Researcher: The target is the bacterial chemotaxis protein CheY.

Target sequence: MYKTNVDFSGLRILVVENHELMRRLLGEMLRGFGVRHVRYAHDVPGAIEHIYGARFDVVILDFFLGELDGADFAKHIRFDEDCCNRMVPILLITGMPDHHKVMRVLDAGINAMLAKPIAAKDLYHRIHALIAKPQPFIITNDYVGPQRSRKKPAISKRRPRPALLAASARRRARREMPNPAHEDGILI

Starting minibinder sequence: DDDDEDDFLDFVVQQAQDAAGDDDDEDEIDELVEELKDLESRGKDDKLQEEAKRHLVSLIEIAFGGSDESAVNDFLDELAELIEALRAEA

Folding the sequences together gives this model.
Amino acid sequence: MYKTNVDFSGLRILVVENHELMRRLLGEMLRGFGVRHVRYAHDVPGAIEHIYGARFDVVILDFFLGELDGADFAKHIRFDEDCCNRMVPILLITGMPDHHKVMRVLDAGINAMLAKPIAAKDLYHRIHALIAKPQPFIITNDYVGPQRSRKKPAISKRRPRPALLAASARRRARREMPNPAHEDGILI
Amino acid sequence: DDDDEDDFLDFVVQQAQDAAGDDDDEDEIDELVEELKDLESRGKDDKLQEEAKRHLVSLIEIAFGGSDESAVNDFLDELAELIEALRAEA
């Protein structure tokens, strides 16, 4: 519930995206969130130059980058012990994913995915989650990236059945309310 | 392979929680998914089991499709109804 205490103005973000229009759109969304420090790369070689030239707080990465995909780039970062951005949170943007694509993304050490088309609200929330809820980082011979199978041991308390029904009833009540005052969402 | 499927599901759940954006909804997603897994492993009606799997797959579309708050709420309502149906069957 407390998402407003993350200040985006200090974030350093790298955007790796082949398509000029998508780079502009992402840039406009980030600027709308108050991000001041954005760098852009068109392909993997350009992204590598940035990754070794400066520190970043988030990398936004398209899956298709020509001959190499974003998973290849992410894995390169993760397995380079000398990379100062080795632990950087990576958000991958892709067309509709399937099981194979998700497994490649997982194995490459990518933290989060978002499918096109991208709304500003969704991009904001994903960046916010990466910063506000950092994942433990795991280094093994075969995997480097956020911990894949760590769930909190739980939701160790199950809600009682009445609580589940009450939550569902509250959601239905919210849906059926006559045209409430509009959300004050960020629309771009 | 079995670990791979757990990793897959855990990742999808995490993405759906991030898309929901609300701590109460995040906790509810966890509770509903864990309940569904538990009931699926104990289910006795193959049709309800297949429906449960379809709802888990629909979580993928919500997690990665940039769903709005209404789509998340609709999914949670449908999942709760499925869980109640599975409980009544047991």
């Amino acid at each position: 519930m407390y998402k407003t205490n993350v200040d985006f103005s200090g974030l350093r973000i790298l955007v790796v995206e082949n398509h000029e229009l998508m780079r502009r759109l992402l840039g406009e969304m980030l600027r709308g969130f108050g991000v001041r420090h954005v760098r852009y790369a068109h392909d993997v070689p350009g992204a590598i130059e940035h990754i070794y030239g400066a520190r970043f707080d988030v990398v936004i990465l398209d899956f298709f980058l020509g001959e190499l995909d974003g998973a290849d780039f992410a894995k390169h970062i993760r397995f380079d012990e000398d990379c100062c951005n080795r632990m950087v949170p990576i958000l991958l943007i892709t067309g509709m994913p399937d099981h194979h694509k998700v497994m490649r993304v997982l194995d490459a050490g990518i933290n989060a995915m978002l499918a096109k088309p991208i709304a500003a609200k969704d991009l904001y929330h994903r960046i916010h989650a990466l910063i506000a809820k950092p994942q433990p980082f795991i280094i093994t011979n075969d995997y480097v990236g956020p911990q894949r199978s760590r769930k909190k041991p739980a939701i160790s308390k199950r809600r009682p059945r009445p609580a589940l029904l009450a939550a569902s009833a509250r959601r239905r009540a919210r849906r059926e309310m006559p045209n409430p005052a509009h959300e004050d969402g960020i629309l771009i | 392979d079995d670990d791979d499927e757990d990793d897959f599901l855990d990742f999808v759940v995490q993405q759906a929680q991030d898309a929901a954006g609300d701590d109460d909804d995040e906790d509810e997603i966890d509770e509903l998914v864990e309940e569904l897994k538990d009931l699926e492993s104990r289910g006795k009606d193959d049709k309800l089991q297949e429906e449960a799997k379809r709802h888990l797959v629909s979580l993928i579309e919500i997690a990665f499709g940039g769903s709005d708050e209404s789509a998340v709420n609709d999914f949670l309502d449908e999942l709760a109804e499925l869980i109640e149906a599975l409980r009544a069957e047991a």

Modeller: All structures and outcomes here are computed predictions, with no binding measurements behind them.

Researcher: In what direction, if any, would the binder mutations D18->R, D30->S and D77->T move binding?

Modeller: Downward, the prediction says. In the starting design, D77 on helix 4 forms salt bridges with target R171 and R175 and a hydrogen bond with S168. The variant has no reliable pose. Removing three acids probably suits this arginine-rich site poorly, though their effects cannot be separated.

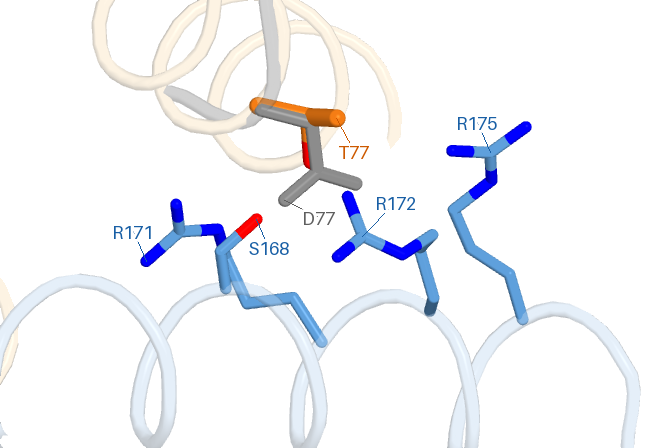
D77->T is overlaid on the earlier pose, with the old side chain gray, the new one orange, and target S168, R171, R172 and R175 blue. Here and below, any dashes link polar atoms that lie close in one sampled model; the description keeps to bonds found in a majority of the models.

Researcher: Choose one label for D18->Y alone, on helix 1: beneficial, detrimental or neutral.

Modeller: Beneficial, as modelled. Aspartate rests only against target A129, whereas tyrosine also reaches A112 and R126, suggesting that this patch welcomes a broad ring. The pose shifts: binder D10 meets target R150 and binder Q14 hydrogen-bonds to target Q135, while binder F11 and Q15 lose contact with target V105 and R126, respectively. This becomes the parent sequence, on which new variants are built.

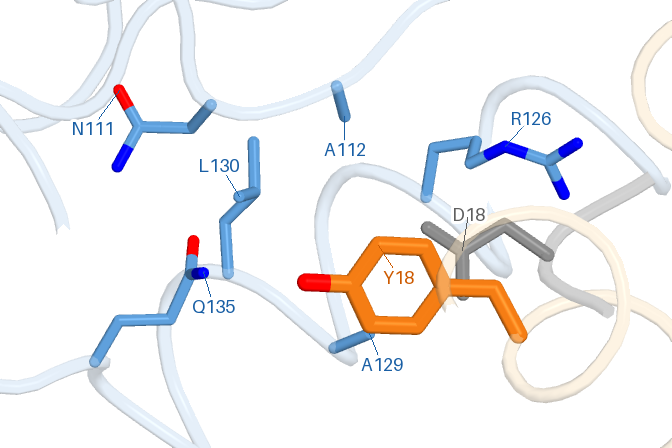
D18->Y is shown with target A112, R126, A129 and Q135.

Researcher: Would you expect E5->T, D30->M and G66->N to loosen the binder's hold?

Modeller: Yes, the predicted hold loosens greatly. Binder E5 hydrogen-bonds to target H99, and binder D30 now pairs with target R150. Methionine cannot keep that salt bridge, and threonine may be too short for the hydrogen bond, but the variant's placement is too uncertain to tell.

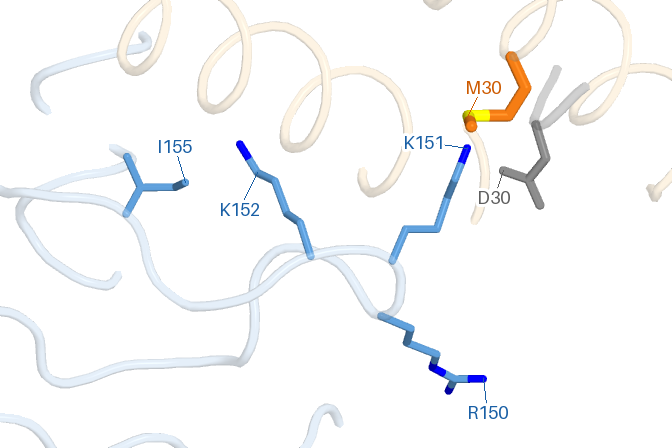
D30->M appears beside target R150, K151, K152 and I155.

Researcher: Which way, if any, would F11->W, V33->D and I62->D move binding?

Modeller: Steeply downward in the prediction, with no dependable pose. F11 on helix 1 nestles among target V102, L106, N111, A112 and M113, where tryptophan may be too bulky. Binder V33 and I62 have little contact with the target, but charges there could destabilize helices 2 and 3.

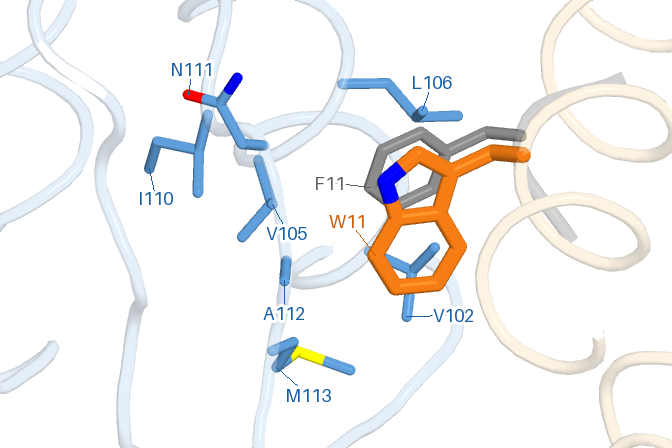
F11->W is drawn among target V102, L106, N111, A112 and M113.

Researcher: Are D24->E, R42->W and A90->V together beneficial, detrimental or neutral?

Modeller: Beneficial, by the computation, so all three join the parent sequence. Position 24 is on helix 2 and the others are in loops, and none consistently touches the target before or after. Binder F11 regains its contact with target V105, but the contacts at the mutated sites do not explain the gain.

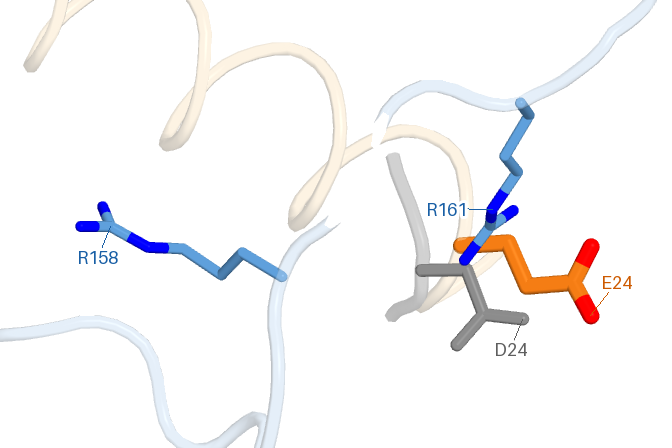
D24->E is shown with target R158 and R161.

Researcher: Would G66->H, A80->N and E81->S loosen the hold?

Modeller: Yes, it is predicted to loosen. Loop residue 66 trades a faint contact with target D122 for packing against P117. On helix 4, positions 80 and 81 lose their light contacts with target S168 and R172, and binder D10 stops packing against target R150. The new histidine contact apparently fails to compensate.

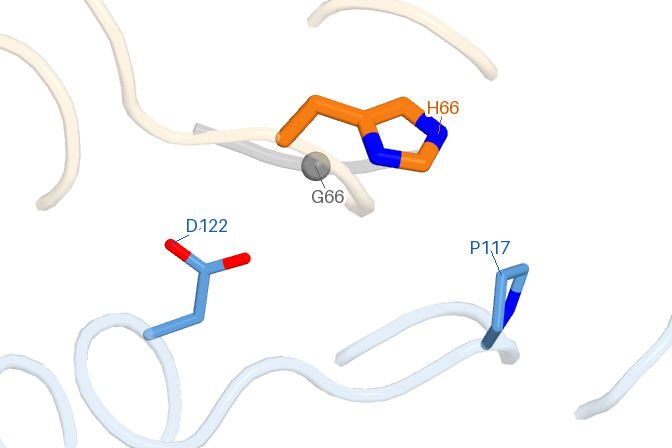
G66->H appears with target P117 and D122, the old binder overlaid on the new pose.

Researcher: In what direction would E5->Q, E31->P and L76->V take binding, if any?

Modeller: Far downward, as computed, and no clear pose emerges. In the parent sequence, E5 bonds to target H99, binder E31 only grazes target R159, and binder L76 has no steady partner. Proline is a plausible culprit, since it lacks the backbone hydrogen that helix 2 needs, but it is not tried alone.

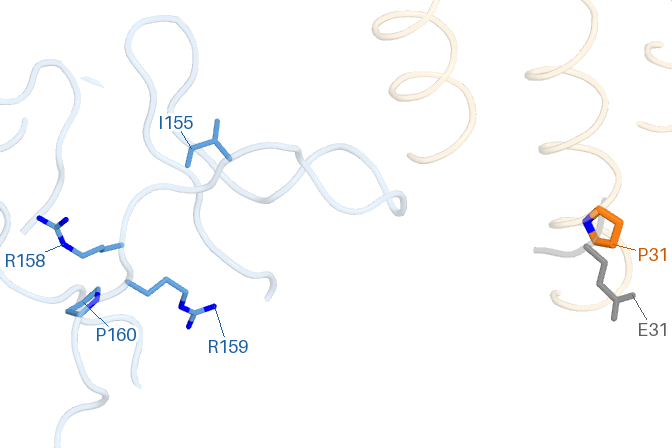
E31->P is drawn near target I155, R158, R159 and P160.

Researcher: Which label fits E84->W on helix 4: beneficial, detrimental or neutral?

Modeller: Detrimental, in the model. Glutamate brushes target R172, while tryptophan finds no lasting contact, and the pose shifts. The mutation may give up a loose charge attraction without finding anywhere to bury the ring.

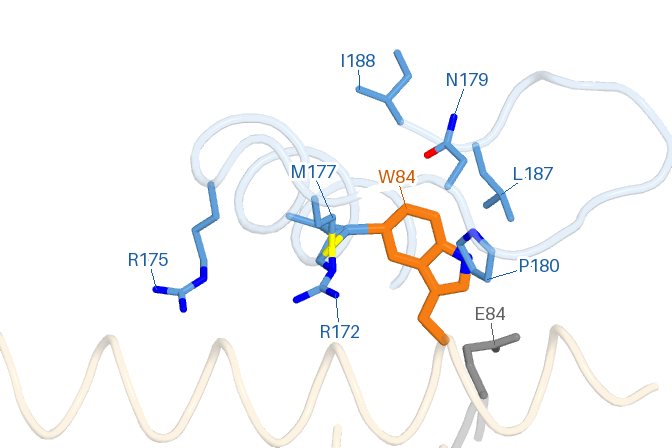
E84->W is shown with target R172, R175 and M177.

Researcher: Would you expect V33->I on helix 2 to weaken the hold?

Modeller: Yes, the modelled hold weakens severely. Valine only skims target R150, and with isoleucine the binder has no trustworthy placement. That faint contact does not explain so large an effect from one extra carbon.

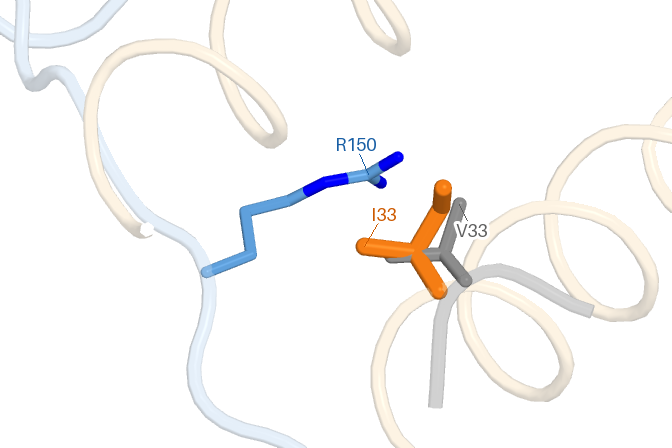
V33->I appears beside target R150.

Researcher: Where would I60->G, F64->L and G66->S move binding, if anywhere?

Modeller: Sharply downward, by prediction. On helix 3, I60 lies against target P97, D98 and H99, and glycine loses all of that. Leucine at 64 keeps target P97 and M113 but loses V102 and the backbone hydrogen bond with A115. The pose shifts, and new salt bridges to target R170 and R175 seem insufficient to offset the thinner packing. Glycine may also loosen the helix.

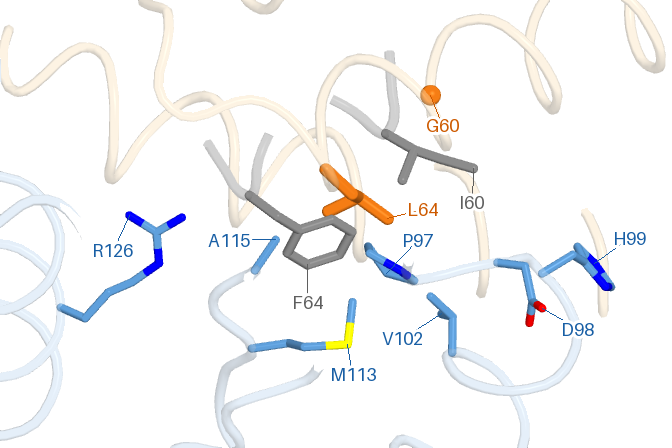
F64->L and I60->G are drawn with target P97, D98, H99, V102, M113 and A115.

Researcher: Would you label D10->R, L32->A and F64->N beneficial, detrimental or neutral?

Modeller: Strongly detrimental, as predicted, leaving no credible pose. Binder D10 forms a salt bridge with target R150, which arginine would likely repel. Binder L32 leans on target L164, and binder F64 on target P97, V102 and M113. Small alanine and polar asparagine probably serve those greasy contacts poorly, so any of the three could contribute.

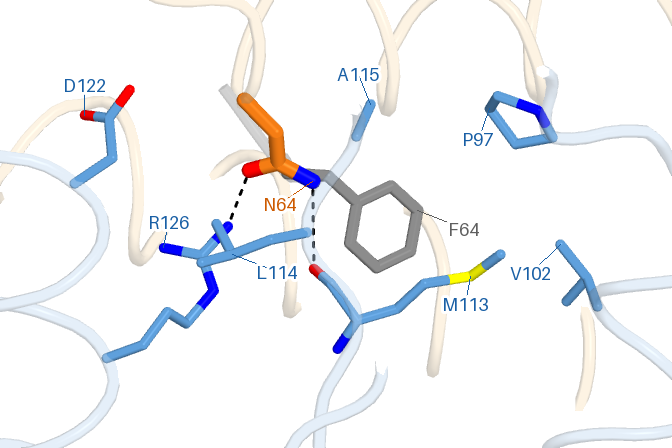
F64->N is shown among target P97, V102, M113 and A115.

Researcher: Would F8->V, D30->Y and E31->W slacken the binder's grip?

Modeller: Yes, the computed grip is far looser. Valine on helix 1 still meets target H99, V102 and M103, though with a smaller side chain. Tyrosine spreads over target R150, K152 and P153, and tryptophan over P153, R159 and P160. However, the salt bridge to R150 disappears, the pose shifts, and binder E5 loses its bond to target H99. Extra aromatic packing apparently cannot replace what is lost.

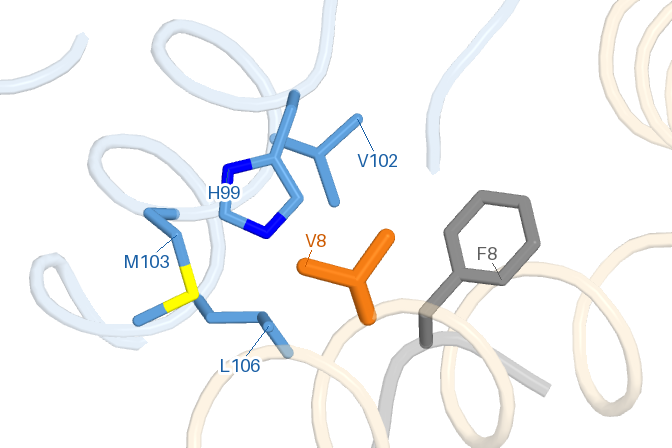
F8->V appears with target H99, V102, M103 and L106.

Researcher: In what direction, if any, would A19->D with F64->L move binding?

Modeller: Upward, in the prediction, and both enter the parent sequence. Alanine on helix 1 hardly reaches target R126, whereas aspartate forms a salt bridge with it. Leucine contacts target P97, M113, L114 and A115, this time keeping the backbone hydrogen bond, and binder I60 takes over its contact with target V102. The salt bridge may drive the gain, though neither mutation is isolated. Leucine's earlier failure may reflect its companions, particularly I60->G.

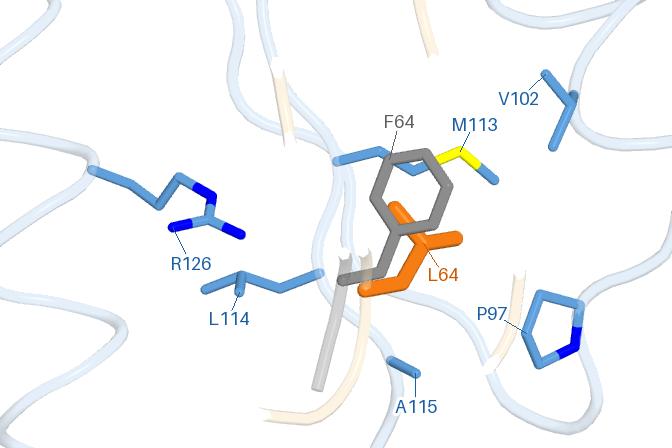
F64->L is drawn with target P97, V102, M113, L114 and A115.

Researcher: Choose a label for V57->I, L76->A and E89->A: beneficial, detrimental or neutral.

Modeller: Beneficial, as modelled, and all three are kept. Position 76 on helix 4 rests against target R171 before and after, while binder positions 57 and 89 have no steady target partner. Elsewhere, binder E31 gains a salt bridge with target R170 and binder L32 settles against target A167 and S168, although binder I60 leaves target V102. The smaller alanine might let that target helix sit closer, but the credit cannot be assigned.

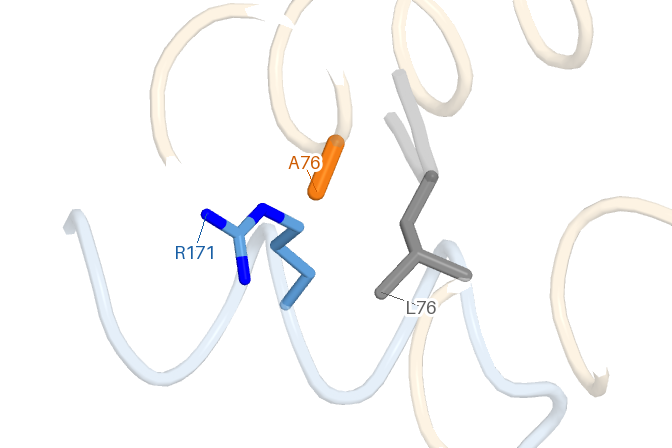
L76->A is shown beside target R171.

Researcher: Would you expect Q14->M, E34->P and A80->S to loosen the hold?

Modeller: Yes, it is expected to loosen drastically, with no well-defined pose. Binder Q14 hydrogen-bonds to target Q135, binder E34 pairs with target R161, and binder A80 sits against target S168. Methionine and proline would forfeit those polar links, and proline may also distort helix 2.

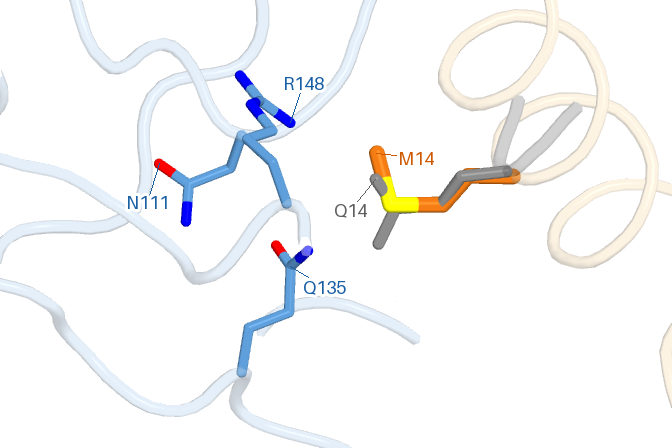
Q14->M appears with target N111, Q135 and R148.

Researcher: Which design is best overall?

Modeller: The one carrying D18->Y, A19->D, D24->E, R42->W, V57->I, F64->L, L76->A, E89->A and A90->V. It is predicted to be far better than the start, with a confidently modelled interface.

Final sequence: DDDDEDDFLDFVVQQAQYDAGDDEDEDEIDELVEELKDLESWGKDDKLQEEAKRHLISLIEIALGGSDESAVNDFADELAELIEALRAAV

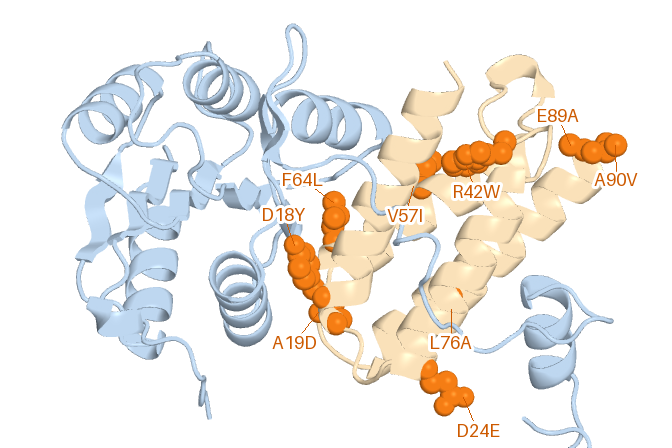
The whole final complex shows the target in pale blue, the binder in pale orange, and side chains that differ from the start as orange spheres.

Researcher: What does this target want from a binder?

Modeller: The predictions favor a hydrophobic center, with binder F8, F11, I60 and leucine or phenylalanine at 64 covering the target surface around P97, V102, M103, L106 and M113. Hydrogen bonds from binder Q15 and the backbone of 64 reach the target backbone at M113 and A115. Alongside, they favor an aromatic ring at binder position 18, the only gain isolated to one mutation, and probably an acid at 19 facing target R126.

Around that center, they favor acids facing the target's basic residues: binder D30 with target R150 and K152, binder E31 and E34 with target R170 and R161, and binder E28, D77, E81 and E84 along the target's arginines from R171 to R175.

They argue against removing those acids, putting proline in helix 2, or placing glycine or polar residues in the hydrophobic center, though most of that evidence comes from combined mutations. Added bulk is no sure gain either, since E84->W and V33->I each lower predicted binding on their own.